Reading a nanobody interface through side-chain swaps

The target is a 4Fe-4S ferredoxin-type domain-containing protein: MPKKRYKIEYDPQACIGAGPCAAVSPEQWYLDEQRKAHAKGGIKNKATGHEILECDEAELDEHMNAAVSCPVQVIKIFDQETGKQLV

The starting nanobody, numbered sequentially along its chain, is: EVQLVESGGGLVQAGGFLRLSCELRGSTFDYYFDAWFRQAPGKEREFVAGMNSKTYYEEFVKGRFTISRDNAKSTVYLQMSSLKPEDTAIYFCARLGLILIGGVYRQFAYWGRGTQVTVSS

Folding the sequences together gives this model.
């Protein structure tokens, strides 16, 4: 399968348990039992502890809305076609 | 610059009503989210309700609280009904946004000073 255009990187250690990511984008984000937010399908990078997932244009706005709704900057989004950080 | 001016907090009996207001003056964002958070003593700050073009609520307030906006007054409201002692907290309004700087969206978060809501039995 071709690589998806966008990469989402999320630091759960910086999560303050506020909850808006899951409320705003429930199809893509959820809260675990410890009230930590997670993107569905994210895979943990052992070296950083960050969670990584990829998405297409169809899902991008939901991740942008999750990013804007978080009161700390813990969600980063990269455009893998240009190699530039979007968020 | 963005300025947030809150009002409407106070002491109310259980089962009562309050309307919080937050006047938001300042810039626009490419992506935005206007929200109310609350923090009770000894607890972490938690999301209550927020909006962009749609409204969003935490489960513990659904059916009791309503967020709305009057764009002509640049004001966001939180209408609270069926208040419970557990709703006692400092309520903060916030404007969260992403703005494009140097090809990267950067988050800006602006907070009000908070308003105390106390619900007595």
């Amino acid at each position: 399968m071709p690589k998806k255009r966008y990469k989402i990187e999320y630091d759960p250690q910086a999560c303050i348990g506020a909850g808006p990511c899951a409320a705003v984008s429930p199809e893509q984000w959820y809260l675990d039992e410890q009230r930590k937010a997670h993107a569905k399908g994210g895979i943990k990078n052992k070296a950083t502890g960050h969670e990584i997932l990829e998405c297409d244009e169809a899902e991008l706005d939901e991740h942008m809305n999750a990013a804007v709704s978080c009161p700390v900057q813990v969600i980063k989004i990269f455009d893998q076609e240009t190699g530039k950080q979007l968020v | 610059e963005v300025q947030l001016v809150e009002s409407g907090g106070g002491l109310v009996q259980a089962g009562g009503f309050l309307r919080l207001s937050c006047e938001l003056r300042g810039s626009t964002f490419d992506y935005y989210f206007d929200a109310w958070f609350r923090q009770a003593p000894g607890k972490e700050r938690e999301f209550v309700a927020g909006m962009n073009s749609k409204t969003y609520y935490e489960e513990f307030v659904k059916g009791r609280f309503t967020i709305s906006r009057d764009n002509a007054k640049s004001t966001v409201y939180l209408q609270m009904s069926s208040l419970k002692p557990e709703d006692t907290a400092i309520y903060f309004c916030a404007r969260l946004g992403l703005i494009l700087i140097g090809g990267v969206y950067r988050q800006f978060a602006y907070w009000g000073r908070g308003t105390q809501v106390t619900v007595s039995s």

All structures and outcomes here come from computation, not from measurements of binding.

What happens with Y56P + L98Y? The binder's Y56, in CDR2, rests against the target's helical A23 and V24, while L98 in CDR3 touches target V68. Predicted affinity decreases, and the starting design remains the current lead. The variant cannot be placed reliably on the target, so there are no new contacts to interpret. Proline may distort CDR2, or tyrosine may crowd V68.

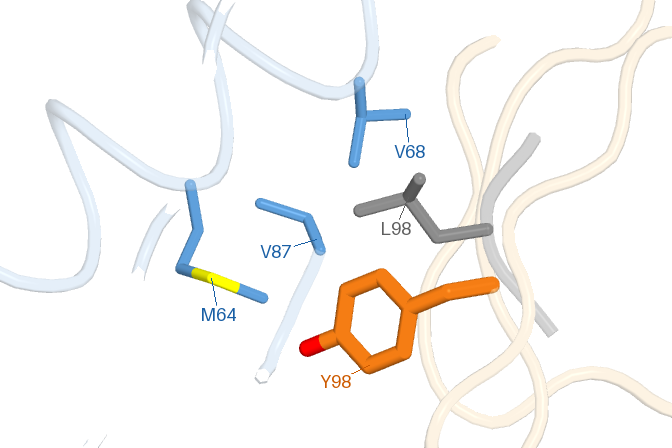
L98Y is shown near target M64, V68 and V87, with the old side chain gray, the new one orange and target residues blue. The close-ups each come from a single predicted structure, whose polar contacts are dashed; a bond that most other predictions lack is treated as absent in the text.

How does V104I fare? This CDR3 valine lies against V87 in the target's terminal strand. The swap is predicted to be tolerated, with no clear gain, and is not kept. Isoleucine touches the same residue, so its extra carbon apparently finds little more to bury.

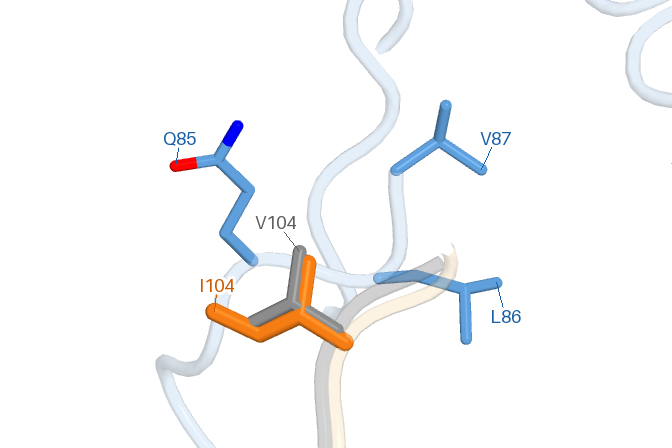
V104I is shown beside target Q85, L86 and V87.

What about Y105S + A109L, both in CDR3? Y105 contacts target M64, L86 and V87 and forms a backbone-to-backbone hydrogen bond with L86, while A109 only grazes target P71. The variant ranks about level with the current lead, which stays. S105 still touches L86 and hydrogen-bonds to its backbone, and L109 settles against P71. Binder L98 and L100 gain contact with target V87 and L86, respectively, while binder L96 leaves target S69. These gains may offset the missing ring.

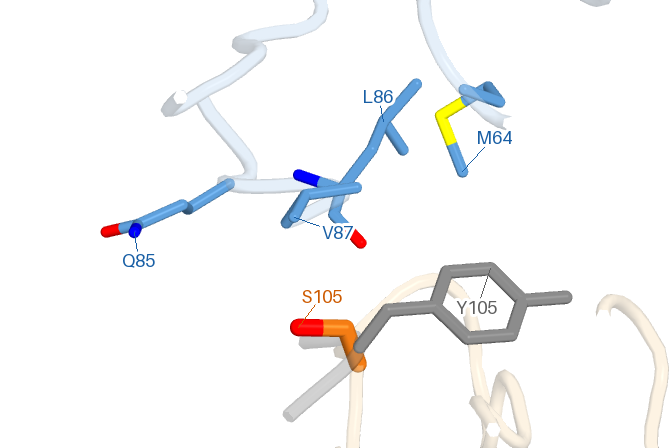
Y105S is shown with target M64, Q85, L86 and V87.

What does Q107K do? The CDR3 glutamine hydrogen-bonds to the backbone of target C70, in the loop just after a helix. Predicted affinity increases, and this variant becomes the current lead. K107 hydrogen-bonds to the target backbone at A67, V68 and C70, lies along P71 and Q73, and bonds to Q73 through its own backbone. Carbonyl oxygens at the end of a helix often lack partners and carry partial negative charge, so lysine's positive tip probably suits this site.

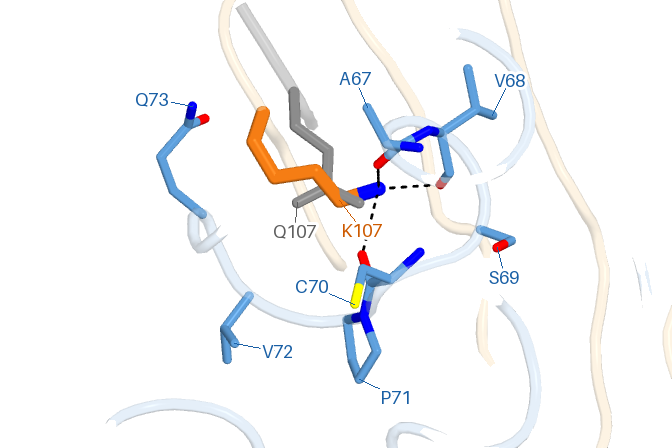
Q107K is shown with target residues A67 through Q73.

What follows from I101E + K107R? In CDR3, I101 makes no lasting contact with the target, and K107 holds the helix end. This variant is expected to be a weaker binder than the current lead. E101 also stays clear of the target. R107 keeps the C70 bond and touches target Q73 and V87, but loses the bonds to A67 and V68. Binder V104 and Y105 leave V87, and Y105 loses its L86 bond. Arginine's broad tip may fit poorly despite its charge, although the new glutamate could also contribute.

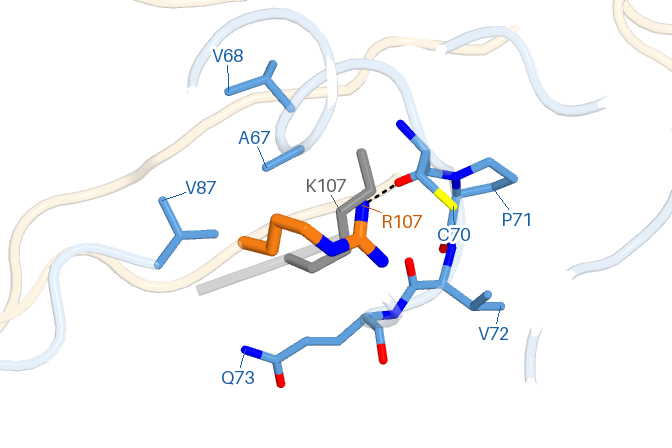
K107R is shown among target A67, V68, C70 through Q73, and V87.

How does the interface respond to Y32H + A109Y? Y32 in CDR1 only brushes target V68, and A109 is similarly marginal at target P71. The pair is predicted to be severely damaging. Both new side chains remain peripheral, but binder K107 trades its V68 hydrogen bond for simple contact and leaves P71, while binder V104 leaves target V87. The swaps may shift CDR3 indirectly, though their own contacts do not explain so large a drop.

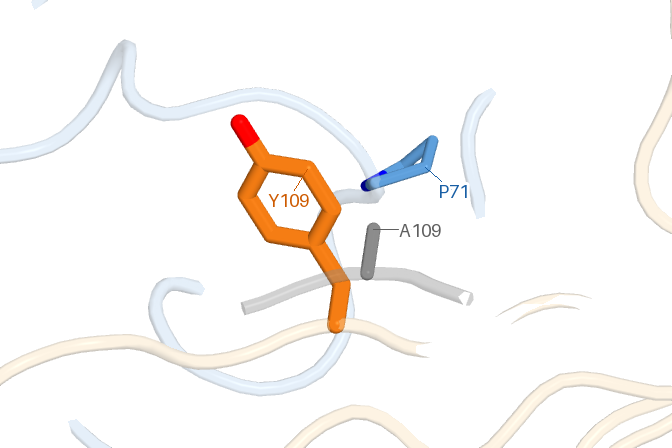
A109Y is shown next to target P71.

What is the effect of Y105A alone? In the current lead, the tyrosine touches target L86 and V87 and pairs with the L86 backbone. The swap is computed to be unfavorable. A105 scarcely reaches L86, and the hydrogen bond disappears. Binder Y31, V104 and K107 lose contact with target V68, V87 and P71, respectively, although framework F47 gains a backbone bond to target A18. The earlier serine variant, which also carried A109L, retained a bond to L86, so losing that attachment may matter more than losing the ring.

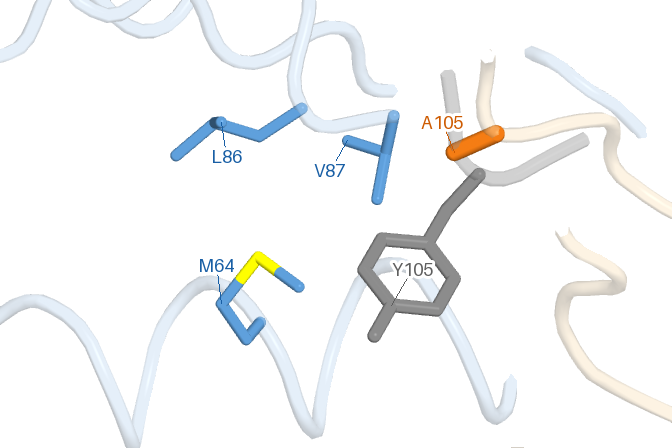
Y105A is shown with target M64, L86 and V87.

Where does F33M + Y56L rank? F33 in CDR1 bridges target V24 and S69, which lie on separate helices, and Y56 covers target A23 and V24. The variant ranks lower than the current lead. M33 keeps S69 but loses V24, while L56 retains both of the tyrosine's partners. Flat rings may cover these small side chains better, but either swap could be responsible.

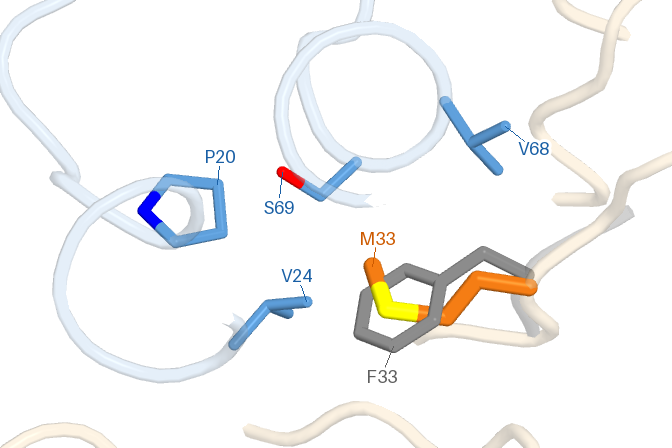
F33M is shown with target P20, V24, V68 and S69.

What comes of E58Q? This CDR2 glutamate forms a salt bridge with R35 on a target strand. Predicted affinity is essentially unchanged, and the current lead keeps its glutamate. Neutral Q58 gives up the bridge and only skims target G19. The charge pair seems to add little, perhaps because water competes well for both partners.

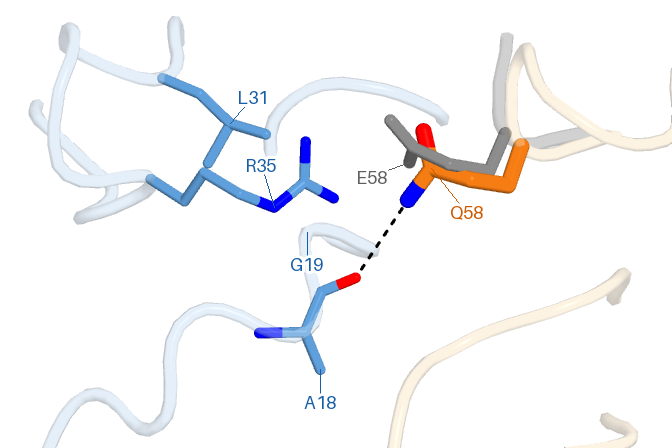
E58Q is shown near target A18, G19, L31 and R35.

How about F33Y + L98I? F33 sits against target V24 and S69, and L98 now spans target V68 and V87. This variant is expected to be a much weaker binder. Both new residues keep those partners, yet binder V104 and Y105 lose V87, and the Y105 backbone bond to target L86 breaks. Isoleucine branches closer to the backbone and may reshape CDR3, while the added hydroxyl at 33 may be costly to bury. Their effects cannot be separated here.

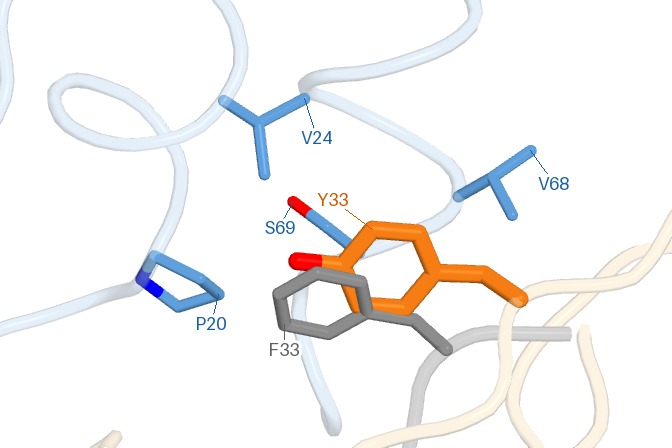
F33Y is shown with target P20, V24, V68 and S69.

What happens when CDR3 takes L96H + R106L? L96 nestles against target S69 and P71, and R106 makes only glancing contact with target Q73. The combination is computed to be unfavorable. H96 moves to target V68, touching it and bonding to its backbone, while L106 has no consistent partner. Binder K107 loses its V68 bond and P71 contact, and V104 leaves target V87. New contacts from binder Y31 to target D61 and binder F33 to target P20 do not compensate. Histidine may compete with K107 for V68, though R106L could share the blame.

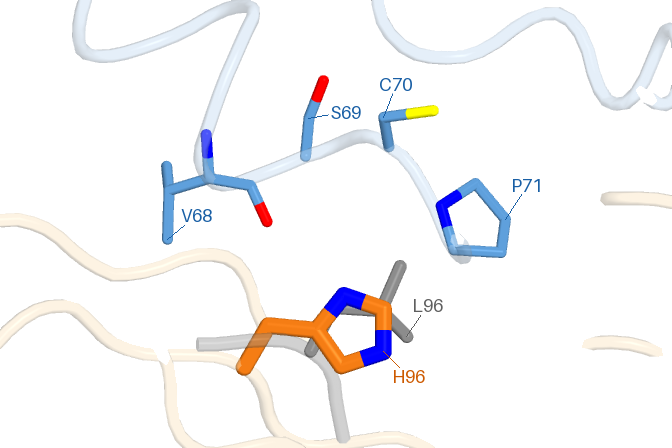
L96H is shown beside target V68, S69, C70 and P71.

And L96K by itself? The leucine again starts against target S69 and P71. Predicted affinity decreases sharply. K96 touches target V68 and bonds to the S69 backbone but abandons P71. Binder K107 loses its V68 bond, V104 leaves target V87, and binder Y31 exchanges target V68 for a bond to D61. As with histidine, a polar side chain here seems to give up useful nonpolar contact and disturb K107, and a second positive charge nearby may add to the cost.

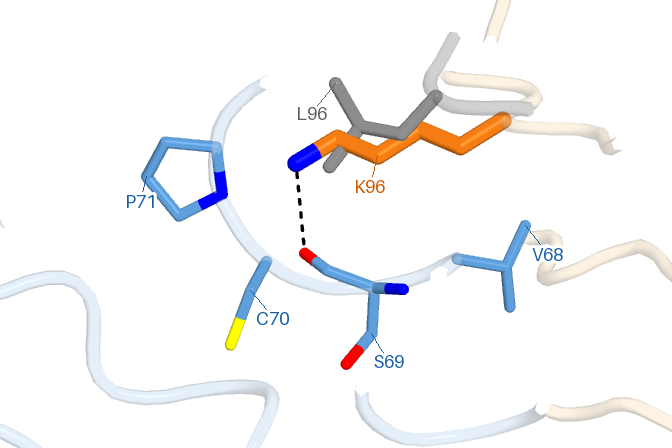
L96K is shown beside target V68, S69, C70 and P71.

What does Y31F + K107I bring? Y31 in CDR1 leans on the target's helical M64 and V68, while K107 bonds to the backbone at that helix's end. The variant ranks far lower than the current lead. F31 has no persistent target contact, and I107 touches A67 and V68 without any of the lysine's hydrogen bonds. A hydrocarbon side chain cannot satisfy those carbonyls, which is a likely cost, although removing the hydroxyl at 31 may matter too.

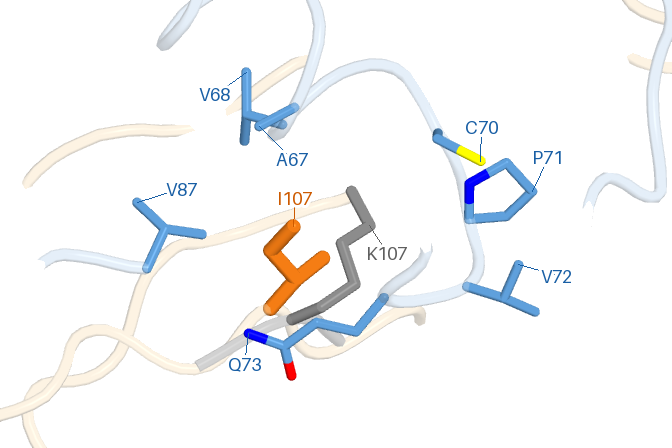
K107I is shown among target A67, V68, C70 through Q73, and V87.

How does Y56F + L98I compare? Y56 meets target A23 and V24, and L98 meets target V68 and V87. The pair is predicted to be damaging. F56 retains only V24, and I98 only V87. Binder V104 and Y105 again lose V87, along with the Y105 bond to target L86. Both variants containing I98 show this release of the strand, which suggests an effect of side-chain shape, though neither isolates the swap.

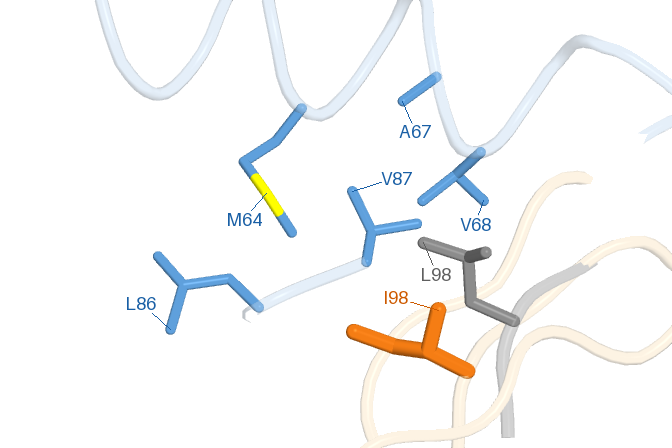
L98I is shown with target M64, A67, V68, L86 and V87.

What does V104I do with K107 in place? The valine now touches target Q85 as well as V87. Once more, predicted affinity holds about steady, and the swap is not carried forward. I104 keeps both partners, and binder F33 picks up target P20. Either branched side chain appears adequate against this strand.

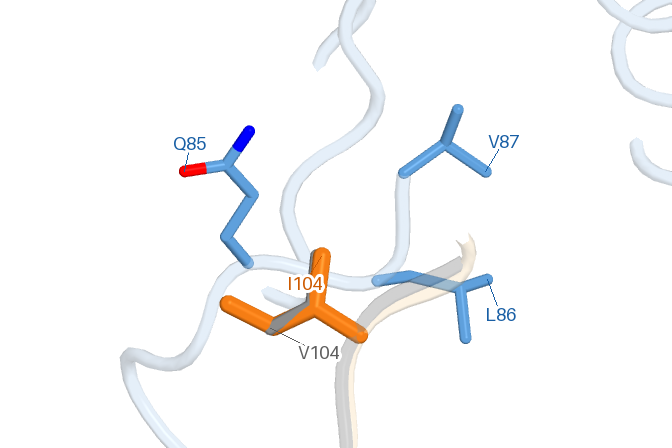
V104I is shown in the K107 background with target Q85, L86 and V87.

What results from G97L + Y105L in CDR3? G97 is barely within reach of target V68, while Y105 touches target L86 and V87 and pairs with the L86 backbone. The combination is predicted to be advantageous and becomes the current lead. L97 remains marginal at V68, and L105 preserves the L86 bond and V87 contact. Binder L98 gains target A67, while binder Y31 loses V68. Replacing glycine may stiffen the loop, and leucine at 105 may fit the strand well, but neither swap can be credited alone.

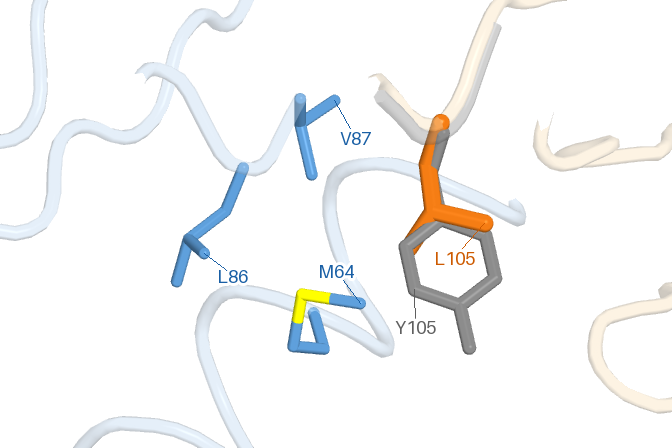
Y105L is shown with target M64, L86 and V87.

The best design overall carries G97L + Y105L + Q107K. It has a confidently modelled interface and is expected to be a much stronger binder than the starting nanobody.

Its sequence is: EVQLVESGGGLVQAGGFLRLSCELRGSTFDYYFDAWFRQAPGKEREFVAGMNSKTYYEEFVKGRFTISRDNAKSTVYLQMSSLKPEDTAIYFCARLLLILIGGVLRKFAYWGRGTQVTVSS

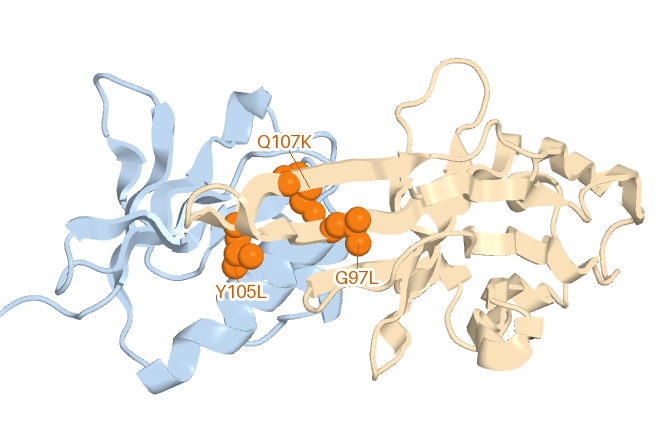
The final complex shows the target in pale blue and the binder in pale orange, with side chains that differ from the start as orange spheres.

For this target, the predictions favor lysine at binder position 107, bonding to the backbone of target A67, V68 and C70, and leucine at 96 against target S69 and P71. They also favor keeping CDR3 attached to the terminal strand, with leucine at 98 between target V68 and V87, valine or isoleucine at 104, and a residue at 105 that preserves the bond to target L86. Leucine serves there when paired with L97.

The rest of the modelled interface is largely aromatic. Binder Y31, F33 and Y56 cover the target helices, and framework F37, F47 and W111 cover the surface around target P20 and P71, although these framework positions remain untested. The salt bridge from binder E58 appears dispensable.

The clearest swaps to avoid are lysine at 96 and alanine at 105. Paired swaps also argue, less directly, against arginine or isoleucine at 107, histidine at 96, isoleucine at 98, tyrosine at 109, and replacing the aromatic residues at 31, 32, 33 and 56.